The target is a DUF3630 family protein.

Target sequence: MHFGLERYQLAPCSVVLSLSEFDFDRFPQWGEVLLAQLPATLIEAQLDGDLHSWLIDFEDCRLLLKAEHYSEAVWLEPIDPVQSQAVMDYLAQLFERGFHLVV

Starting nanobody, numbered sequentially along its chain: QVQLQESGGGLVQAGGSLRLSCAASGQTDGILTMGWFRQAPGKEREFVALIIVDDDSTYYADSVQGRFTISRDNAETTVYLQMNSLKPEDTAVYYCAALVQERGGSTRLRRYWGQGTQVTVSS

Computed backbone of the complex, before any changes:
Amino acid sequence: MHFGLERYQLAPCSVVLSLSEFDFDRFPQWGEVLLAQLPATLIEAQLDGDLHSWLIDFEDCRLLLKAEHYSEAVWLEPIDPVQSQAVMDYLAQLFERGFHLVV
Amino acid sequence: QVQLQESGGGLVQAGGSLRLSCAASGQTDGILTMGWFRQAPGKEREFVALIIVDDDSTYYADSVQGRFTISRDNAETTVYLQMNSLKPEDTAVYYCAALVQERGGSTRLRRYWGQGTQVTVSS
């Protein structure tokens, strides 16, 4: 599984990921592995219909990792964009280089 | 609801080995992942190892890669952590964890934790 950068938006702040293979039902497994390898901590996970929303802590910043079924979109957005700007810049660079989940 | 019970912790000399076990009970059909985390005194809980239930793929923290092995017994819904070449810095309370997809009005993912088992590595 490879993650890349599809788009980095500054307003509203988001890092949109490209995936080599999208499977909405398998997102919890991919997400768990992604968090282990960043690394990041899962605070809370919710699935509402066709949207996964995971509250995570990465580098002392609270972020939401989201996956939407019909658009097949996966993205990160910060709870506090001002305090999280450096972390979001780092994540955009990380995924622009490509992120491979190690098996 | 899922209950997790760890066992196998203890005191061991540096260079030694221990095997931890974690048995899951209750509504285990929704378990997506099982794994191990650890917490040393005064530190944050950190990831150790993870196994994906449906395909047995495994993942490890860099600090334990090559020394620890996670495995699973499908018949009993039990996960093991084989810890070899133990070092004093491996001293921690080790927690079993499971990520579970629960049925309900709104489908929820919930992380369950065991009570923890102490591992102490003496020099």
């Amino acid at each position: 599984m490879h993650f890349g950068l599809e788009r980095y938006q500054l307003a509203p702040c988001s890092v949109v990921l490209s995936l080599s293979e999208f499977d909405f039902d398998r997102f919890p497994q991919w997400g768990e592995v992604l968090l282990a390898q960043l690394p990041a901590t899962l605070i809370e996970a919710q699935l509402d219909g066709d949207l996964h929303s995971w509250l995570i802590d990465f580098e002392d910043c609270r972020l939401l990792l989201k996956a939407e079924h019909y658009s097949e979109a996966v993205w990160l957005e910060p709870i506090d964009p001002v305090q999280s700007q450096a972390v979001m810049d780092y994540l955009a660079q990380l995924f622009e280089r490509g992120f491979h989940l190690v098996v | 609801q899922v209950q997790l019970q760890e066992s196998g912790g203890g005191l061991v000399q540096a260079g030694g080995s221990l095997r931890l076990s974690c048995a899951a009970s209750g509504q285990t059909d929704g378990i997506l992942t099982m794994g191990w985390f650890r917490q040393a005194p005064g530190k944050e809980r950190e990831f150790v190892a993870l196994i994906i239930v449906d395909d047995d793929s495994t993942y490890y923290a860099d600090s334990v890669q090559g020394r620890f092995t996670i495995s699973r017994d499908n018949a009993e819904t039990t996960v093991y952590l084989q810890m070899n070449s133990l070092k004093p810095e491996d001293t921690a309370v080790y927690y079993c964890a499971a990520l579970v997809q629960e049925r309900g009005g709104s489908t929820r993912l919930r992380r369950y934790w065991g009570q923890g088992t102490q591992v102490t590595v003496s020099s």

All structures and outcomes here are computed rather than measured, with each effect inferred by comparing predicted interfaces.

Q: What does D54N+S106L, in the nanobody's CDR2 and CDR3, do to the starting design?

A: Computed binding goes down. D54 forms a salt bridge with target R26, and S106 hydrogen-bonds to target Q46 and D48. Asparagine lacks the charge and leucine the hydroxyl, so either loss could matter. The candidate cannot be placed reliably, and the starting design remains the running best.

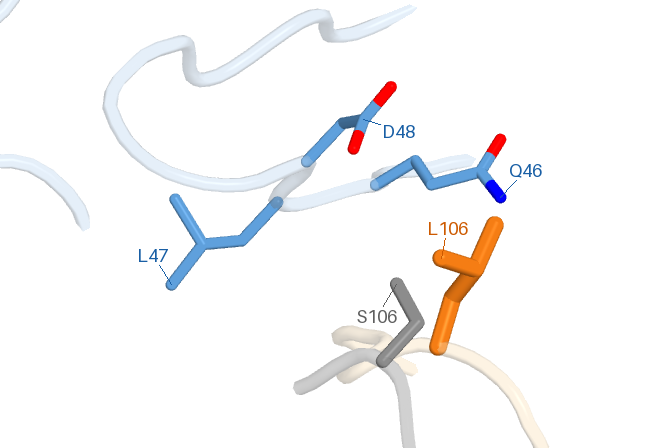
S106L beside target Q46, L47 and D48, with the old side chain gray, the new one orange and target residues blue. Here and below, any dashes link polar atoms that lie close in one sampled model; some don't hold up in repeat predictions, and the text doesn't count them.

Q: How does L50D+Y59W, both in CDR2, fare?

A: It is predicted to bind much more weakly and is dropped. L50 rests against target E32, while Y59 covers target V33 and V103. Aspartate could repel E32 and tryptophan could crowd the valines, but no dependable structure emerges to show either.

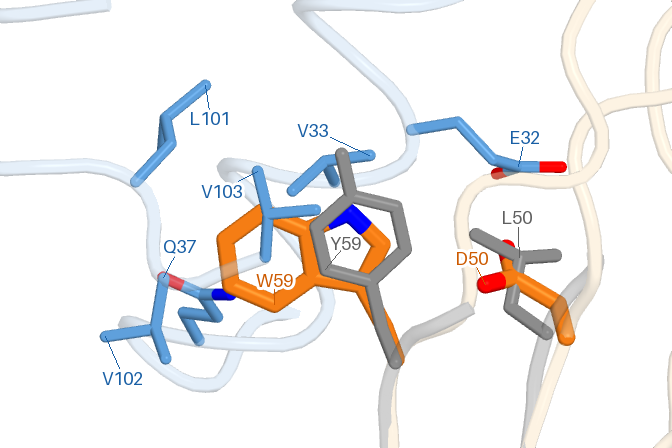
L50D+Y59W overlaid on the earlier pose, near target E32, V33 and V103.

Q: What about I52D+L109D, in CDR2 and CDR3?

A: Predicted affinity is far lower, with no trustworthy binding arrangement. I52 touches target Q29, and L109 nestles among target P28, A45 and W54. Burying a charge at either site is probably costly, and neither mutation is kept.

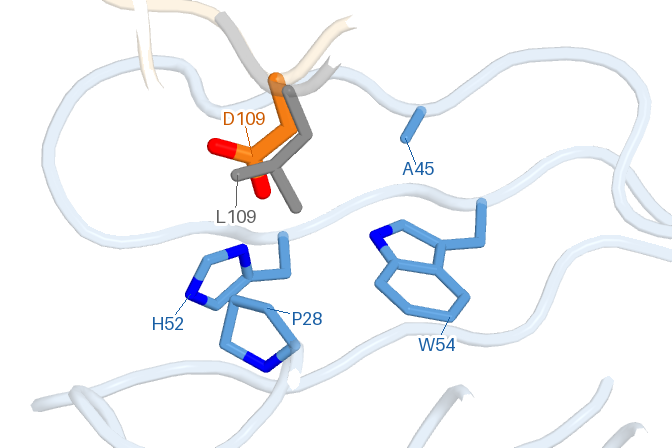
L109D among target P28, A45, H52 and W54.

Q: What happens with Y59L alone, in CDR2?

A: The candidate underperforms in silico and is set aside, its placement uncertain. Leucine is hydrophobic but lacks tyrosine's reach, flat ring and hydroxyl. Greasiness alone therefore seems insufficient against target V33 and V103.

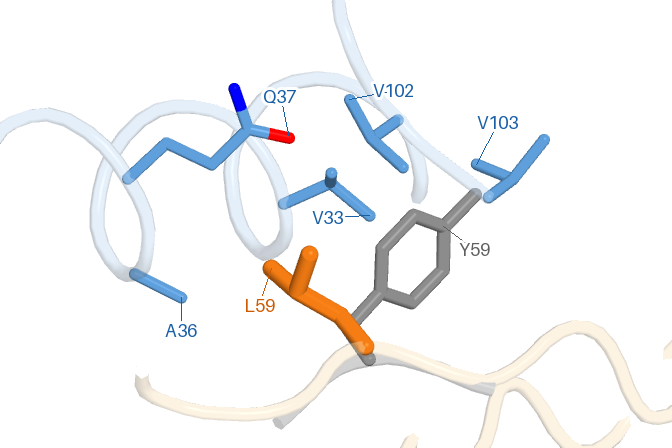
Y59L near target V33, Q37 and V103.

Q: What does T33V do in CDR1?

A: Computed binding goes up, making this the running best. Threonine hydrogen-bonds to target E32, whereas the similarly shaped valine lies against both target Q29 and E32. Nanobody L99 also gains contact with target P28, and nanobody R111 with target L42. A snug nonpolar fit appears to be worth more here than the hydrogen bond.

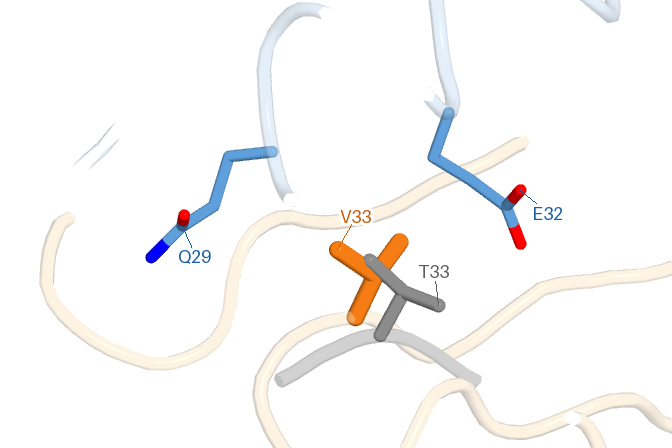
T33V beside target Q29 and E32.

Q: How does I52L+R111E, in CDR2 and CDR3, compare with the running best?

A: It is predicted to bind more tightly, and both mutations carry forward. L52 keeps isoleucine's contact with target Q29, and nanobody D54 gains a hydrogen bond to that residue. E111 still touches target L42, but trades arginine's salt bridge with target E32 for two nearby negative charges. That would normally be unfavorable, and this pair cannot show which mutation helps.

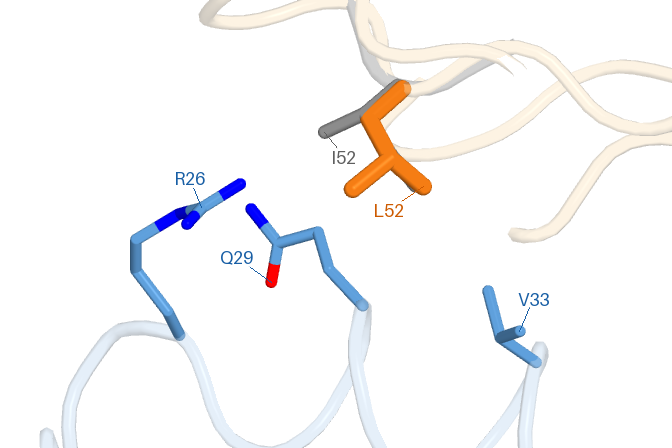
I52L near target R26, Q29 and V33.

Q: What comes of L52F+Y59F in CDR2?

A: The candidate underperforms badly in silico and is discarded. L52 meets target Q29, and Y59 spans target V33, L101 and V103. The added bulk at 52 or the missing hydroxyl at 59 may be responsible, though the modelled complex is too uncertain to say.

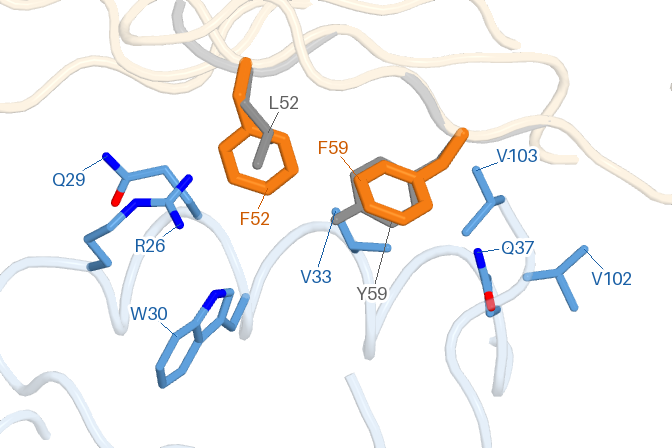
L52F+Y59F overlaid on the earlier pose, near target Q29, V33 and V103.

Q: And L99Y+T107V, both in CDR3?

A: Computed binding falls sharply, so the running best stands. V107 preserves threonine's backbone hydrogen bond and contact with target L47. Y99 still touches target E32 but loses leucine's contact with target P28, while nanobody V33 and L50 both lose theirs with target E32. The larger ring may push the surfaces apart, although it is not tested alone here.

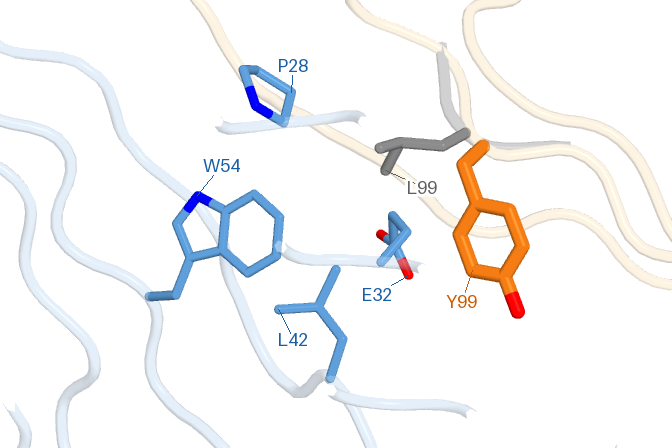
L99Y among target P28, E32, L42 and W54.

Q: What is the effect of G30S+S106R, in CDR1 and CDR3?

A: Predicted affinity is higher, and the pair joins the running best. Position 30 has no consistent target contact before or after. S106 by now only grazes target D48, while the long, positive R106 forms a salt bridge with it. That is a plausible source of the gain, but an indirect effect of G30S remains possible.

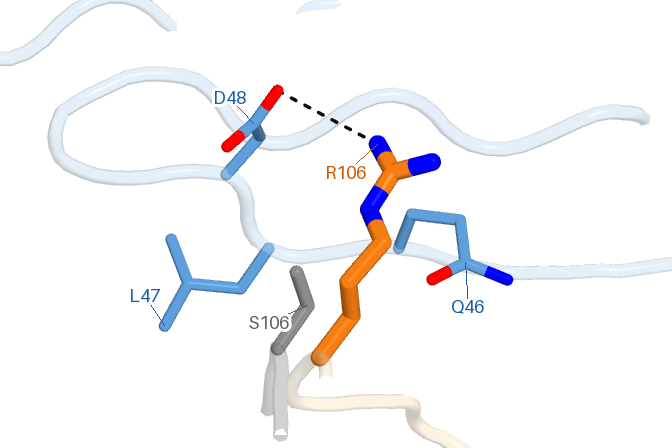
S106R beside target Q46, L47 and D48.

Q: What if E111R restores the original arginine in CDR3?

A: The candidate is predicted to bind more weakly, so E111 stays. Arginine regains the salt bridge with target E32, and nanobody R106 picks up contact with target Q46. However, glutamate's close fit against target E32 and L42 is lost. Fit may outweigh charge here, though the contacts do not fully explain the result.

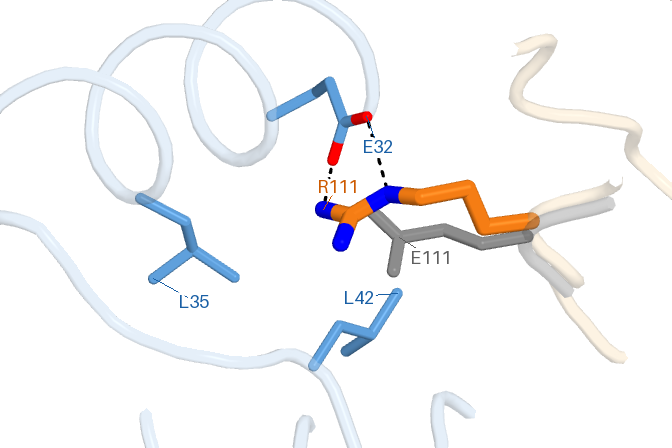
E111R near target E32, L35 and L42.

Q: How does L109F+E111R, both in CDR3, turn out?

A: Computed binding is essentially unchanged, and the pair is not adopted. R111 again exchanges its snug fit for the salt bridge with target E32. F109 keeps leucine's contacts with target P28 and A45, including the backbone hydrogen bond to A45, and also reaches target H52. Since E111R alone is unfavorable, phenylalanine seems to make up the difference.

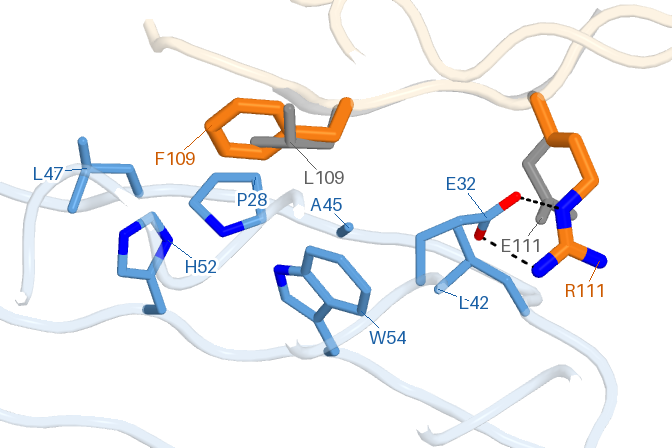
L109F+E111R near target P28, E32, L42, A45 and H52.

Q: What does L50M+L109F bring to CDR2 and CDR3?

A: It outperforms the running best in silico and replaces it. The longer, flexible M50 retains leucine's contacts with target E32 and V33 and adds target A36. F109 again reaches target H52. Nanobody framework residue Y60 also gains a backbone hydrogen bond with target V102 and a contact with target V103. The previous candidate suggests that F109 contributes, while methionine's share is unknown.

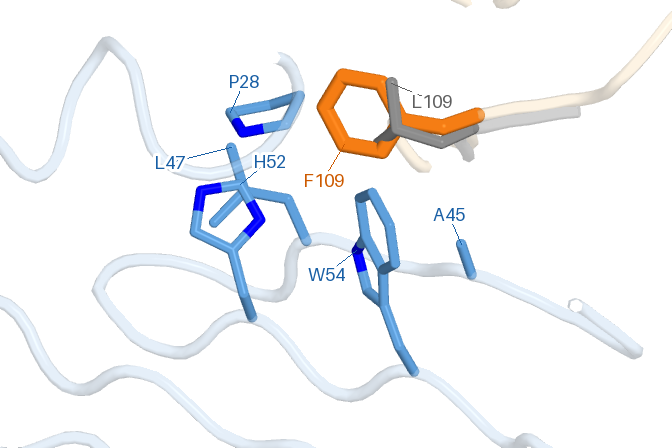
L109F among target P28, A45, L47, H52 and W54.

Q: What follows from R108Q+F109H in CDR3?

A: Predicted affinity is much lower, and neither mutation is retained. R108 only brushes target A45 and Q46, whereas F109 sits against target P28, A45 and H52. The smaller, more polar histidine is thus the likelier cause, but the mutations are not separated and the binding geometry is unresolved.

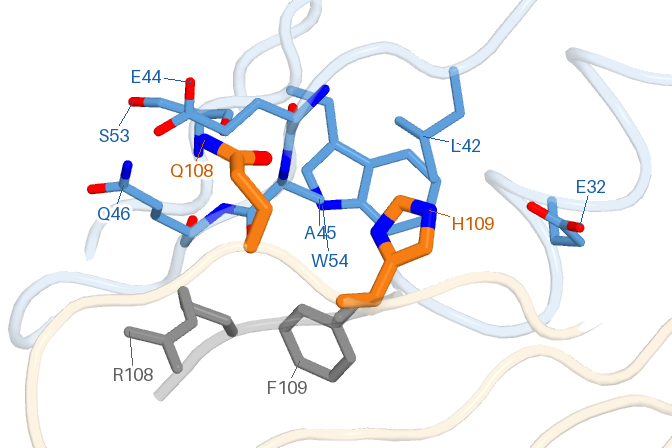
R108Q+F109H overlaid on the earlier pose, near target A45, Q46 and W54.

Q: How about L99A+R108T, also in CDR3?

A: Computed binding goes down, leaving the running best in place. T108 skims target A45 and Q46 just as arginine does. A99 keeps contact with target E32 but no longer reaches target P28, so it may leave a gap that leucine fills.

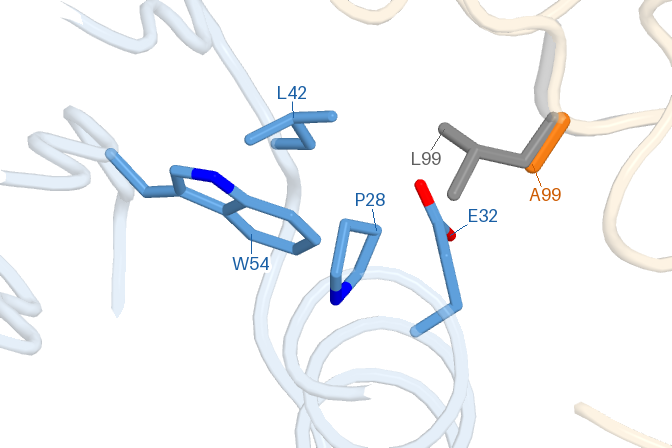
L99A among target P28, E32, L42 and W54.

Q: What does L52Y+F109Y do in CDR2 and CDR3?

A: The candidate is predicted to bind far more weakly and is passed over, with no reliable placement. Tyrosine adds bulk where L52 meets target Q29, and a hydroxyl where F109 meets target P28, A45 and H52. Crowding at 52 would also fit the result for L52F+Y59F, and a polar tip may suit 109 poorly.

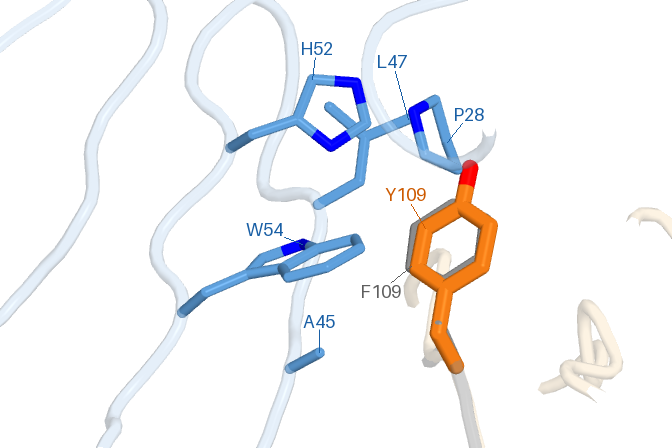
F109Y overlaid on the earlier pose, among target P28, A45, H52 and W54.

Q: How does L32Q+Y59G, in CDR1 and CDR2, perform?

A: It underperforms by a wide margin in silico and is not kept. Glutamine puts a polar group where L32 leans on target P28 and Q29. Glycine removes the whole side chain covering target V33, L101 and V103. Both plausibly cost nonpolar contact, though the candidate's position on the target is uncertain.

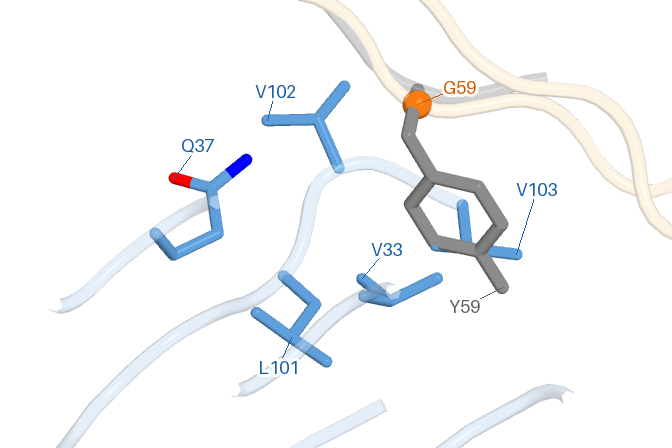
Y59G near target V33, L101 and V103.

Q: What does L99Y do by itself in CDR3?

A: Computed binding drops steeply, the complex cannot be modelled convincingly, and L99 stays. This mutation alone could therefore account for the earlier result with L99Y+T107V. Taken with L99A+R108T, it suggests that the space by target P28 and E32 suits a medium-sized side chain.

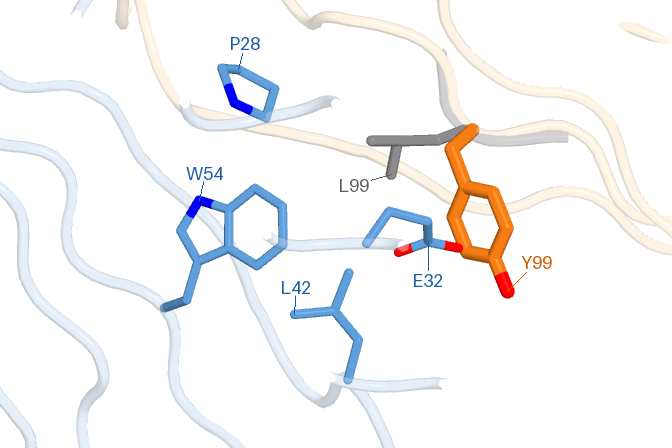
L99Y overlaid on the earlier pose, among target P28, E32, L42 and W54.

The overall best design carries G30S+T33V+L50M+I52L+S106R+L109F+R111E. It is predicted to bind far more tightly than the starting nanobody, with a confidently modelled interface.

Final sequence: QVQLQESGGGLVQAGGSLRLSCAASGQTDSILVMGWFRQAPGKEREFVAMILVDDDSTYYADSVQGRFTISRDNAETTVYLQMNSLKPEDTAVYYCAALVQERGGRTRFREYWGQGTQVTVSS

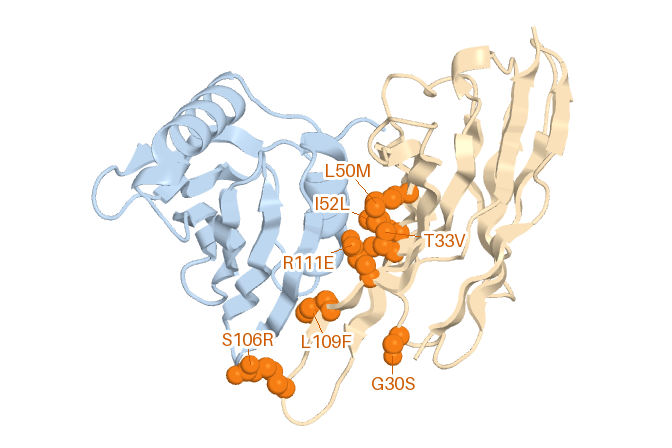
The final complex, with the target pale blue, the nanobody pale orange and side chains that differ from the start as orange spheres.

For this target, the predictions favor well-fitted hydrophobic side chains along the helical surface from P28 to Q37, supplied by nanobody L32, V33, F47, M50, L52 and L99. They also favor nanobody Y59 over target V33, L101 and V103, and nanobody F109 against target P28, A45 and H52.

Around this core, the favored design pairs nanobody D54 and D55 with target R26, and nanobody R106 with target D48. Nanobody Y60, T107 and F109 add backbone hydrogen bonds to target V102, L47 and A45, respectively. At nanobody position 111, glutamate is preferred to arginine despite the nearby target E32.

The clearest things to avoid in the nanobody are tyrosine at 99 and leucine at 59. Paired mutations argue more tentatively against other replacements at 59, alanine at 99, aromatic rings at 52, and polar or charged groups at 32, 50, 52 and 109.